Designing an antibody against bacterial cobalamin adenosyltransferase

A phenylalanine at the end of a helix marks this site on bacterial cobalamin adenosyltransferase, with a lysine, several glutamates and an arginine on other helices. The binder is an antibody Fv. Every structure and outcome here is a prediction from modelled complexes, and none is measured.

Target sequence: MTKTVQQTTLHWEAALTVARGALLKGQELGIRVAVAVMDRGGNLLAFARDPGAPFHSAKIAEDKATTSAGFGLPTKQWWPVLEGMNSPGLLAGIAAVPRMVVFGGGVPVYVGQDCIAGVGVSGGSEEEDEICARAGLAAAGLTADPG

Starting design: VH: EVQLQESGPSLVKPSQTLSLTCSVTGDSKSSHHRSWIRKFPGNKLEYMGYITSLGLAFYHPSLKSRISITRDTSKNQHYLQLSSVTTEDTATYYCANYTINYWGEGTLVTVSA VL: DIVLTQSPATLSVTPGDSVSLSCRASQSIYEYLHWYQQKSHESPRLLIKYAKTLHSGIPSRFSGSGSGTDFTLSINSVETEDFGMYFCQQDLNVHQTFGGGTKLEIK

Co-folded model of the target and the binder:
């Protein structure tokens, strides 16, 4: 009987590089964002916020990062599958799950086939937020795509 | 390495249901999200839909009344069903990961009387 | 749905030539444009992600450029193994779409 597993996680220095890269992309796009990087357990590894970012962006960024790390899926992919369901109980229930975000701006972090973290950005449109998250990953030599 | 393999009947009669299986080998826990794509004669590609790790599926609206994407996590398999087929559904069918950065080998399905 | 228009439909070249393939989107898709190659009797192979990022294992003679609505795949010094179909694809939203393809063939 196997009792333990090994798991890869994201180094804090890389997480800081991701957060800084995402903020810099926000400045390039002319938006003010909050950026959170979370491990698979939903623990905060790095956080950075433009002081001009909207009040709620900090928590939304954290929840986007947590959601994408937890499922290994960009947060934008959830609403379309939920919208198409004829199950109002599941629709209402999943939206009430703490730290669950079903709209864009969160992406997973992959090394090979392993999702090891998530990045969330909030402060612009869903598309702009995701662009910032992916730019942050690129700055650290990381990817949101399975290898 | 992750490998995807489509299987199922190569010939289906009009009005019947096309049923395909996508089998996965290798370590792909993070790739429980799957897409289906088909390629028609004449090289036209069509994205059909995807299924998430929760078993919830999105379908392209043009197919929504006829398509079902399901899975069996214990077998690490995903399934495509397309009902009421016509000769216009003749195509090579592929499964892929949700980002479609790697694809199965594809299987040709011919719909003919 | 977002329409991707590829041109030219067919491109005939001699090995050693450098070529550019065009993909134009019906609305801005930012950098959400990807390029695939498909040779006869093979599955599509990813070449470029997010307009410019070369996929692992793809030769450096391939490159991508563009953003918004106009995108280009470039092949510097075409080799005999490069002949086949090239498709662009967008995934800005879940209604993913493909271009009609460009056939690269030997002159």
């Amino acid at each position: 009987m196997t009792k333990t597993v090994q798991q890869t996680t994201l180094h804090w220095e890389a997480a800081l590089t991701v957060a800084r890269g995402a903020l810099l992309k926000g400045q390039e796009l002319g938006i003010r964002v909050a950026v959170a990087v979370m491990d698979r357990g939903g623990n905060l590894l790095a956080f950075a916020r433009d002081p001009g970012a909207p009040f709620h962006s900090a928590k939304i960024a954290e929840d986007k990062a947590t959601t994408s790390a937890g499922f290994g899926l960009p947060t934008k992919q959830w609403w379309p599958v939920l919208e198409g369901m004829n199950s109002p109980g599941l629709l209402a229930g999943i939206a009430a799950v703490p730290r669950m975000v079903v709209f864009g701006g969160g992406v997973p972090v992959y090394v090979g086939q392993d999702c090891i973290a998530g990045v969330g950005v909030s402060g612009g449109s869903e598309e702009e937020d995701e662009i910032c998250a992916r730019a942050g990953l690129a700055a650290a030599g990381l990817t949101a795509d399975p290898g | 390495e992750v490998q995807l393999q489509e299987s199922g009947p190569s010939l289906v009669k009009p009005s019947q249901t096309l049923s395909l299986t996508c089998s996965v080998t290798g370590d792909s826990k993070s790739s429980h999200h799957r897409s289906w794509i088909r390629k028609f004669p004449g090289n036209k590609l069509e994205y059909m839909g995807y299924i998430t790790s929760l078993g919830l599926a999105f379908y392209h609206p043009s197919l929504k009344s006829r398509i079902s994407i399901t899975r069996d996590t214990s077998k690490n398999q995903h399934y495509l069903q397309l009902s009421s087929v016509t000769t216009e559904d003749t195509a090579t069918y592929y499964c892929a990961n949700y980002t479609i950065n790697y694809w199965g080998e594809g299987t040709l399905v011919t719909v003919s009387a | 749905d977002i329409v991707l228009t590829q041109s030219p439909a067919t491109l005939s070249v001699t090995p050693g030539d450098s070529v550019s393939l065009s993909c134009r989107a019906s609305q801005s898709i930012y950098e959400y444009l990807h390029w695939y190659q498909q040779k006869s009797h093979e599955s599509p192979r990813l070449l470029i992600k997010y307009a410019k990022t070369l996929h692992s294992g793809i030769p450096s003679r391939f490159s991508g450029s563009g953003s918004g609505t106009d995108f280009t795949l470039s092949i510097n010094s075409v080799e005999t193994e490069d002949f086949g179909m090239y498709f662009c694809q967008q995934d800005l939203n879940v209604h993913q779409t493909f271009g009609g393809g460009t056939k690269l063939e030997i002159k």

Binder residues are marked VH or VL and numbered sequentially along each chain; unmarked residues belong to the target. Each round alters the reference, the best design so far. Changes come in groups, so explanations are inferences.

Round 1. Problem: What do VH Tyr50Phe, VH Ala57Tyr and VL Tyr32Glu do to the starting design? Solution: The modelled interface deteriorates sharply, and no reliable pose emerges. In the reference, VH Tyr50 in CDR-H2 hydrogen-bonds to Gln77, which phenylalanine's side chain cannot do, while VH Ala57 only grazes Val81. VL Tyr32 in CDR-L1 lies against Glu130 and Ile131, where a glutamate would probably be repelled. The starting design remains the reference.

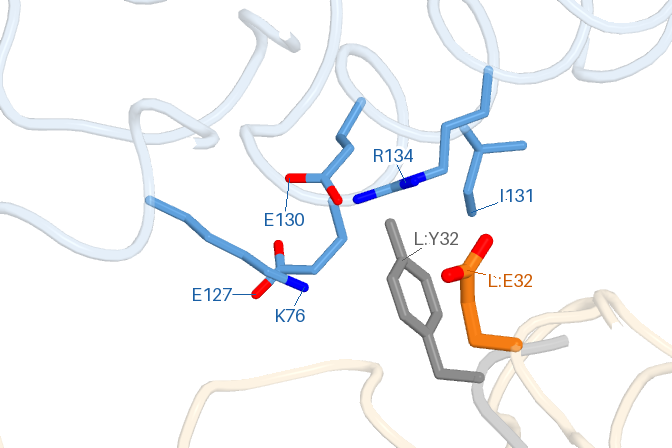
VL Tyr32Glu near Lys76, Glu127, Glu130, Ile131 and Arg134, with the old side chain gray, the new one orange and target residues blue. Dashes in these pictures mark polar contacts in a single prediction; some don't hold up in repeat predictions, and the text doesn't count them.

Round 2. Problem: How does the design respond to VL Tyr32Phe and VL Val94Ala? Solution: Predicted affinity increases, and both changes are kept. VL Phe32 gives up the hydrogen bond to Glu130 but rests against Glu127, Glu130 and Ile131, suggesting that the ring matters more than the hydroxyl. In CDR-L3, the smaller VL Ala94 leaves Gln77 and still touches Pro80. VH Leu56 gains contact with Trp78, and VH Tyr98 with Gln77.

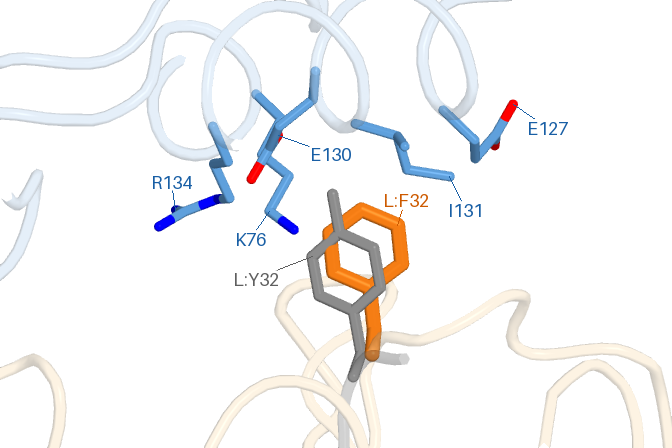
VL Tyr32Phe with Lys76, Glu127, Glu130, Ile131 and Arg134.

Round 3. Problem: What follows from VH Ser30Asp, VH Tyr50Arg and VH Tyr102Trp? Solution: Predicted affinity decreases steeply, so the reference stands. VH Tyr50 covers Gln77 and Val81 and hydrogen-bonds to the former, whereas arginine hardly reaches Gln77. A flexible, charged chain probably fills this partly hydrophobic spot poorly. VH position 30 skims Gln113 either way, and VH Trp102 loses the tyrosine's faint contact with it.

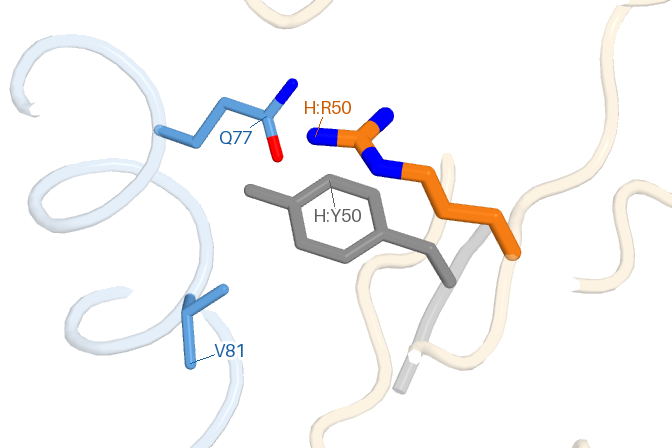
VH Tyr50Arg beside Gln77 and Val81.

Round 4. Problem: Where do VH Ala57Ile, VH Thr99Ser and VL Lys52Thr lead? Solution: The modelled interface improves, making this the new reference. Local contacts do not explain why: VH position 57 still grazes Val81, VH position 99 in CDR-H3 still meets Asp145, and VL position 52 has no lasting partner. The surroundings do shift. VH His33 moves from Gly72 and Leu73 to Pro146, VH Leu56 reaches Phe71, and VH Tyr50 gains Leu73 while losing its bond to the Gln77 backbone.

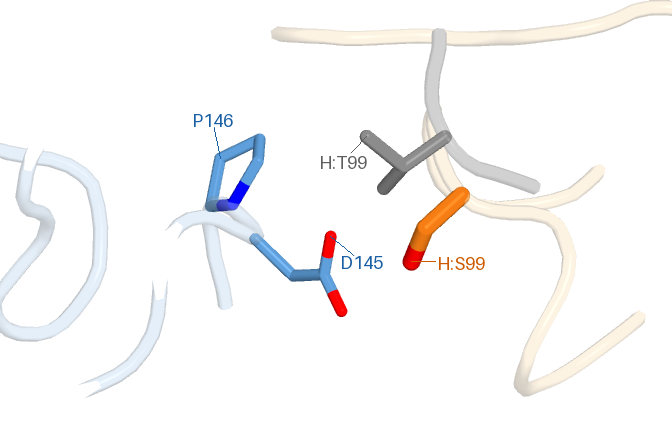
VH Thr99Ser next to Asp145 and Pro146.

Round 5. Problem: What happens with VL Tyr50Leu and VL Ala94Lys? Solution: The modelled interface deteriorates greatly, and neither is kept. VL Tyr50 in CDR-L2 both lies against Arg134 and hydrogen-bonds to it; leucine retains the contact but has no polar group to offer. VL Lys94 scarcely meets Pro80, whose nonpolar ring probably suits alanine better. The VH contacts gained in the previous round also disappear.

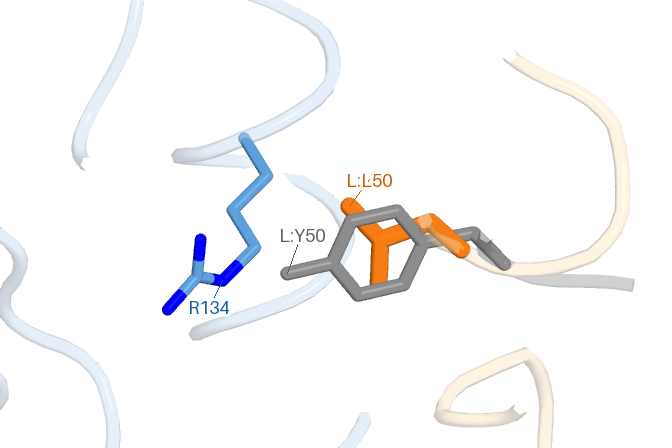
VL Tyr50Leu beside Arg134.

Round 6. Problem: What is the effect of VH Ser30Gly and VH Leu54Ile? Solution: Predicted affinity decreases, leaving the reference in place. Glycine in CDR-H1 loses a marginal contact with Gln113, and isoleucine in CDR-H2 touches Phe71 as leucine does. Nearby, VH Leu56 leaves Phe71 and VH Tyr50 leaves Leu73, although VH His33 regains Gly72 and Leu73. Altered loop shape may be responsible, but these contacts give no clear cause.

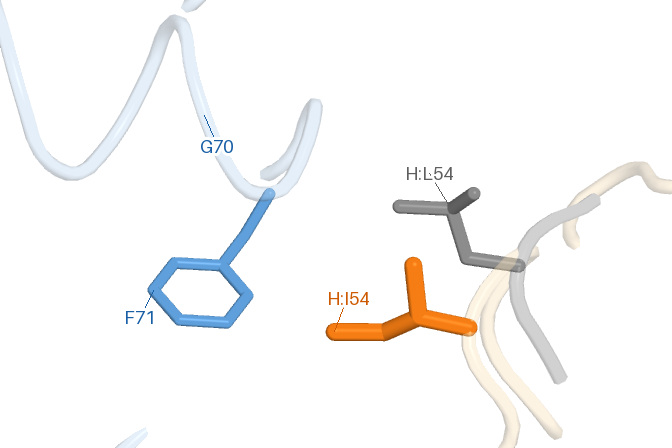
VH Leu54Ile near Gly70 and Phe71.

Round 7. Problem: How do VH Ser30Asn and VL Phe32Arg fare? Solution: There is a large decrease in predicted affinity, and both are dropped. VH Asn30 brushes Gln113 much as serine does. VL Arg32 abandons the ring's contacts with Glu127, Glu130 and Ile131, settling against Arg134 and near Lys76, where like charges probably repel. Nearby glutamates do not guarantee a positive side chain a partner.

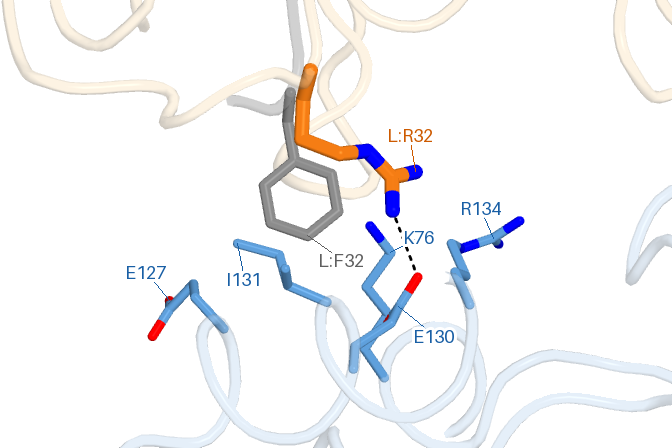
VL Phe32Arg among Lys76, Glu127, Glu130, Ile131 and Arg134.

Round 8. Problem: What if VL Phe32Arg comes with VL Glu31Val and VH Ser99Asn? Solution: The modelled interface deteriorates severely, with no dependable pose, and the reference is unchanged. The replaced VL Glu31 rests on Ile131, and VH Ser99 on Asp145. Their successors' contacts are unknown, but the arginine, shared with the previous round, is a plausible cause.

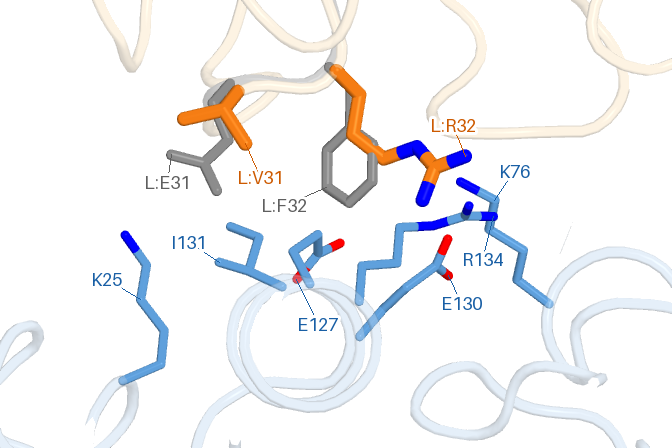
VL Phe32Arg and VL Glu31Val laid onto the reference's pose, with Lys25, Lys76, Glu127, Glu130, Ile131 and Arg134.

Round 9. Problem: What comes of VH Leu56Val, VH Tyr102Leu and VL Tyr50Thr? Solution: Predicted affinity decreases substantially, so none goes forward. Valine at VH position 56 keeps Leu73, Trp78 and Val81 but seems too short for Phe71. VH Leu102 loses the tyrosine's hydrogen bond to the Gly147 backbone. VL Thr50 loses Arg134 altogether, suggesting that a hydroxyl is of little use without the reach of the ring.

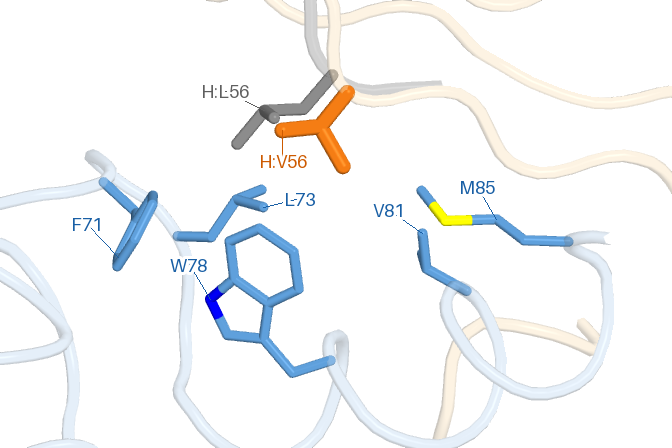
VH Leu56Val with Phe71, Leu73, Trp78, Val81 and Met85.

Round 10. Problem: What do VH His32Asp and VH Tyr50Ser bring? Solution: The modelled interface deteriorates, and the reference holds. VH Asp32 forfeits only a glancing contact with Gln113. VH Ser50 loses the tyrosine's hold on Leu73, Gln77 and Val81, probably leaving a gap, and VH Leu56 slips from Phe71 and Leu73. VH Tyr98 gains a hydrogen bond to Gln77 but leaves Pro146.

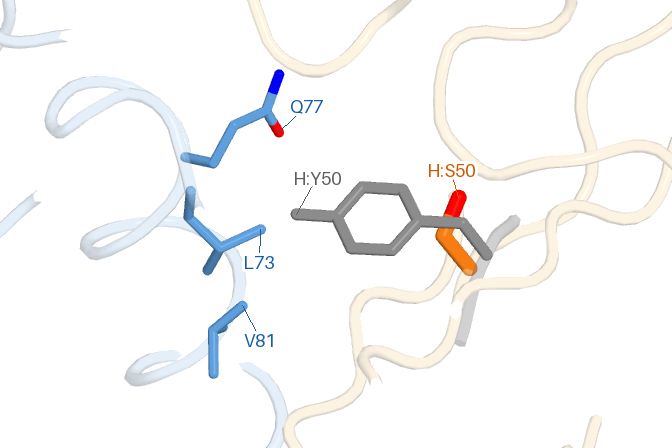
VH Tyr50Ser with Leu73, Gln77 and Val81.

Round 11. Problem: How does the interface take VL Glu31Arg and VL Asp91Leu? Solution: Predicted affinity decreases drastically, no credible pose is found, and both are discarded. VL Glu31 touches Ile131, while VL Asp91 in CDR-L3 hydrogen-bonds to Lys76 through its backbone. Leucine could make that bond too, so the trouble may lie in loop shape or in removing negative charge near a lysine.

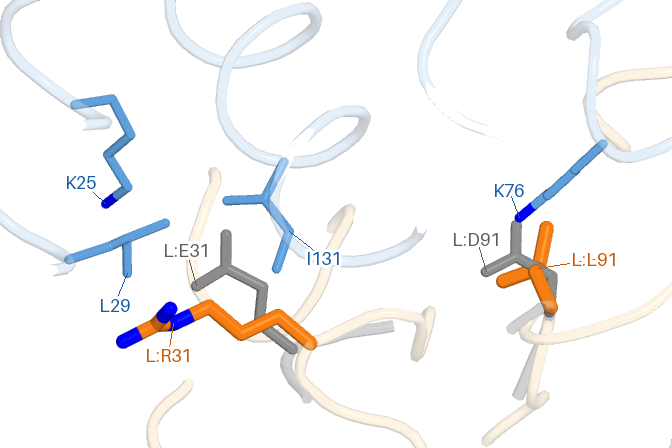
VL Glu31Arg and VL Asp91Leu with Lys25, Leu29, Lys76 and Ile131.

Round 12. Problem: What results from VH Asn97Leu and VL Leu92Trp? Solution: The modelled interface deteriorates so far that no pose can be trusted, and the reference stays. VH Asn97 in CDR-H3 lightly touches Pro146 and Gly147, where leucine could offer no side-chain hydrogen bond. VL Leu92 rests on Glu127 and bonds to Lys76 through its backbone, an arrangement that a bulky tryptophan may crowd.

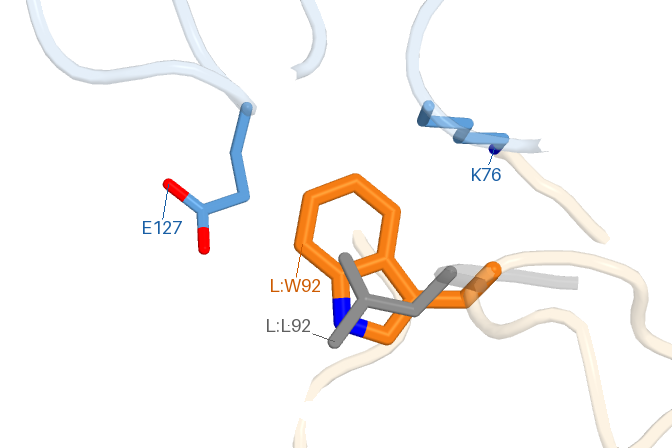
VL Leu92Trp near Lys76 and Glu127.

Round 13. Problem: What about VH Leu54Glu and VH Phe58Met? Solution: Predicted affinity decreases, and the pair is set aside. VH Glu54 loses leucine's contact with Phe71, perhaps because a charge is unwelcome beside that ring. VH Met58 in CDR-H2 still meets Pro80 but lacks the flat aromatic face that often suits proline. VH Leu56 also trades Phe71 for Met85.

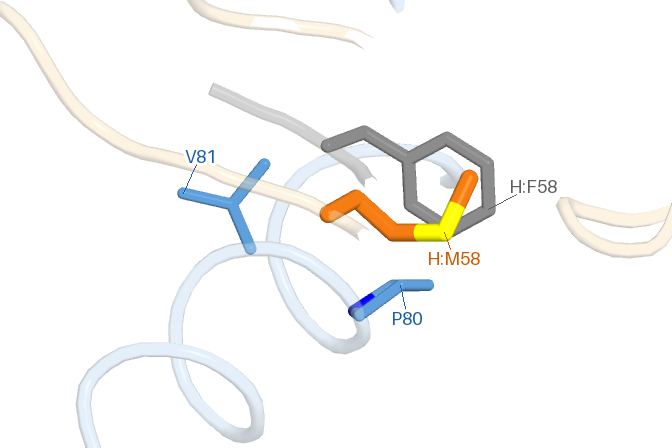
VH Phe58Met beside Pro80 and Val81.

Round 14. Problem: What is the outcome of VH Ser30Thr, VH Leu54Asn, VH Phe58Tyr and VL Leu92Lys? Solution: Predicted affinity increases, and all four enter the reference. VL Lys92 preserves leucine's contacts with Lys76 and Glu127 and adds a salt bridge to the latter. VH Thr30 turns a faint contact with Gln113 into a backbone hydrogen bond, VH Tyr58 keeps a ring on Pro80, and VH Ser99 now hydrogen-bonds to Asp145. VH Asn54 only brushes Phe71, so close packing from there appears dispensable. No single change can claim the gain.

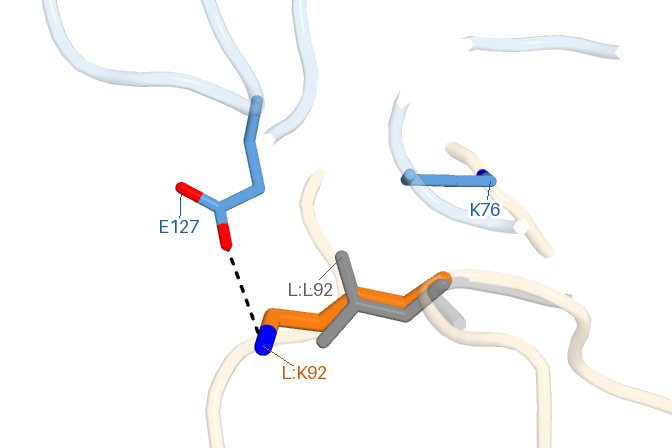
VL Leu92Lys with Lys76 and Glu127.

Round 15. Problem: What do VH Lys29Gln, VH Ser99Gly, VL Tyr50Ile and VL Ala94Thr produce? Solution: The modelled interface deteriorates markedly, and the reference is retained. VH Gly99 cannot keep serine's hydrogen bond to Asp145, and VL Ile50 loses Arg134 entirely. These losses probably outweigh the contact that VL Thr94 adds with Gln77 alongside Pro80. VH position 29 grazes Gln113 before and after.

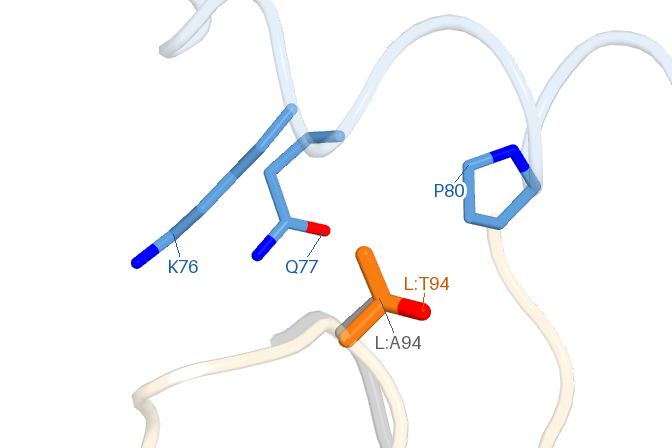
VL Ala94Thr near Lys76, Gln77 and Pro80.

The best design is that of round 14, which also carries the changes from rounds 2 and 4. Its modelled interface is confident and greatly improved over the start.

Final design: VH: EVQLQESGPSLVKPSQTLSLTCSVTGDSKTSHHRSWIRKFPGNKLEYMGYITSNGLIYYHPSLKSRISITRDTSKNQHYLQLSSVTTEDTATYYCANYSINYWGEGTLVTVSA VL: DIVLTQSPATLSVTPGDSVSLSCRASQSIYEFLHWYQQKSHESPRLLIKYATTLHSGIPSRFSGSGSGTDFTLSINSVETEDFGMYFCQQDKNAHQTFGGGTKLEIK

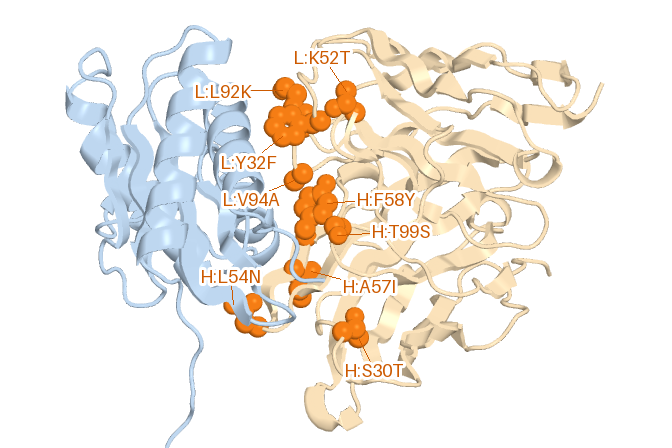
The whole final complex, with the target pale blue, the binder pale orange and side chains that differ from the start as orange spheres.

What does this target want from a binder? On VH, the predictions favor tyrosine at position 50, covering Leu73 and Val81 and bonding to Gln77, with leucine at 56 spanning Phe71, Leu73, Trp78 and Val81. They also favor a ring at VH position 58 on Pro80, and small polar residues at VH positions 97 and 99 for Gly147 and Asp145. VH Tyr98 meets Leu73 and Pro146, and VL Tyr30 meets Glu127 and Ile131, though neither is varied.

On VL, the predictions favor an uncharged ring at position 32 over Glu127, Glu130 and Ile131, tyrosine at 50 for Arg134, and a small side chain at 94 beside Pro80. VL Asp91 and VL Lys92 hold Lys76 through their backbones, and that lysine also pairs with Glu127. The predictions argue against either charge at VL position 32, tryptophan at VL position 92, and replacing VH Tyr50 or VL Tyr50, bearing in mind that each of these is tested only alongside other changes.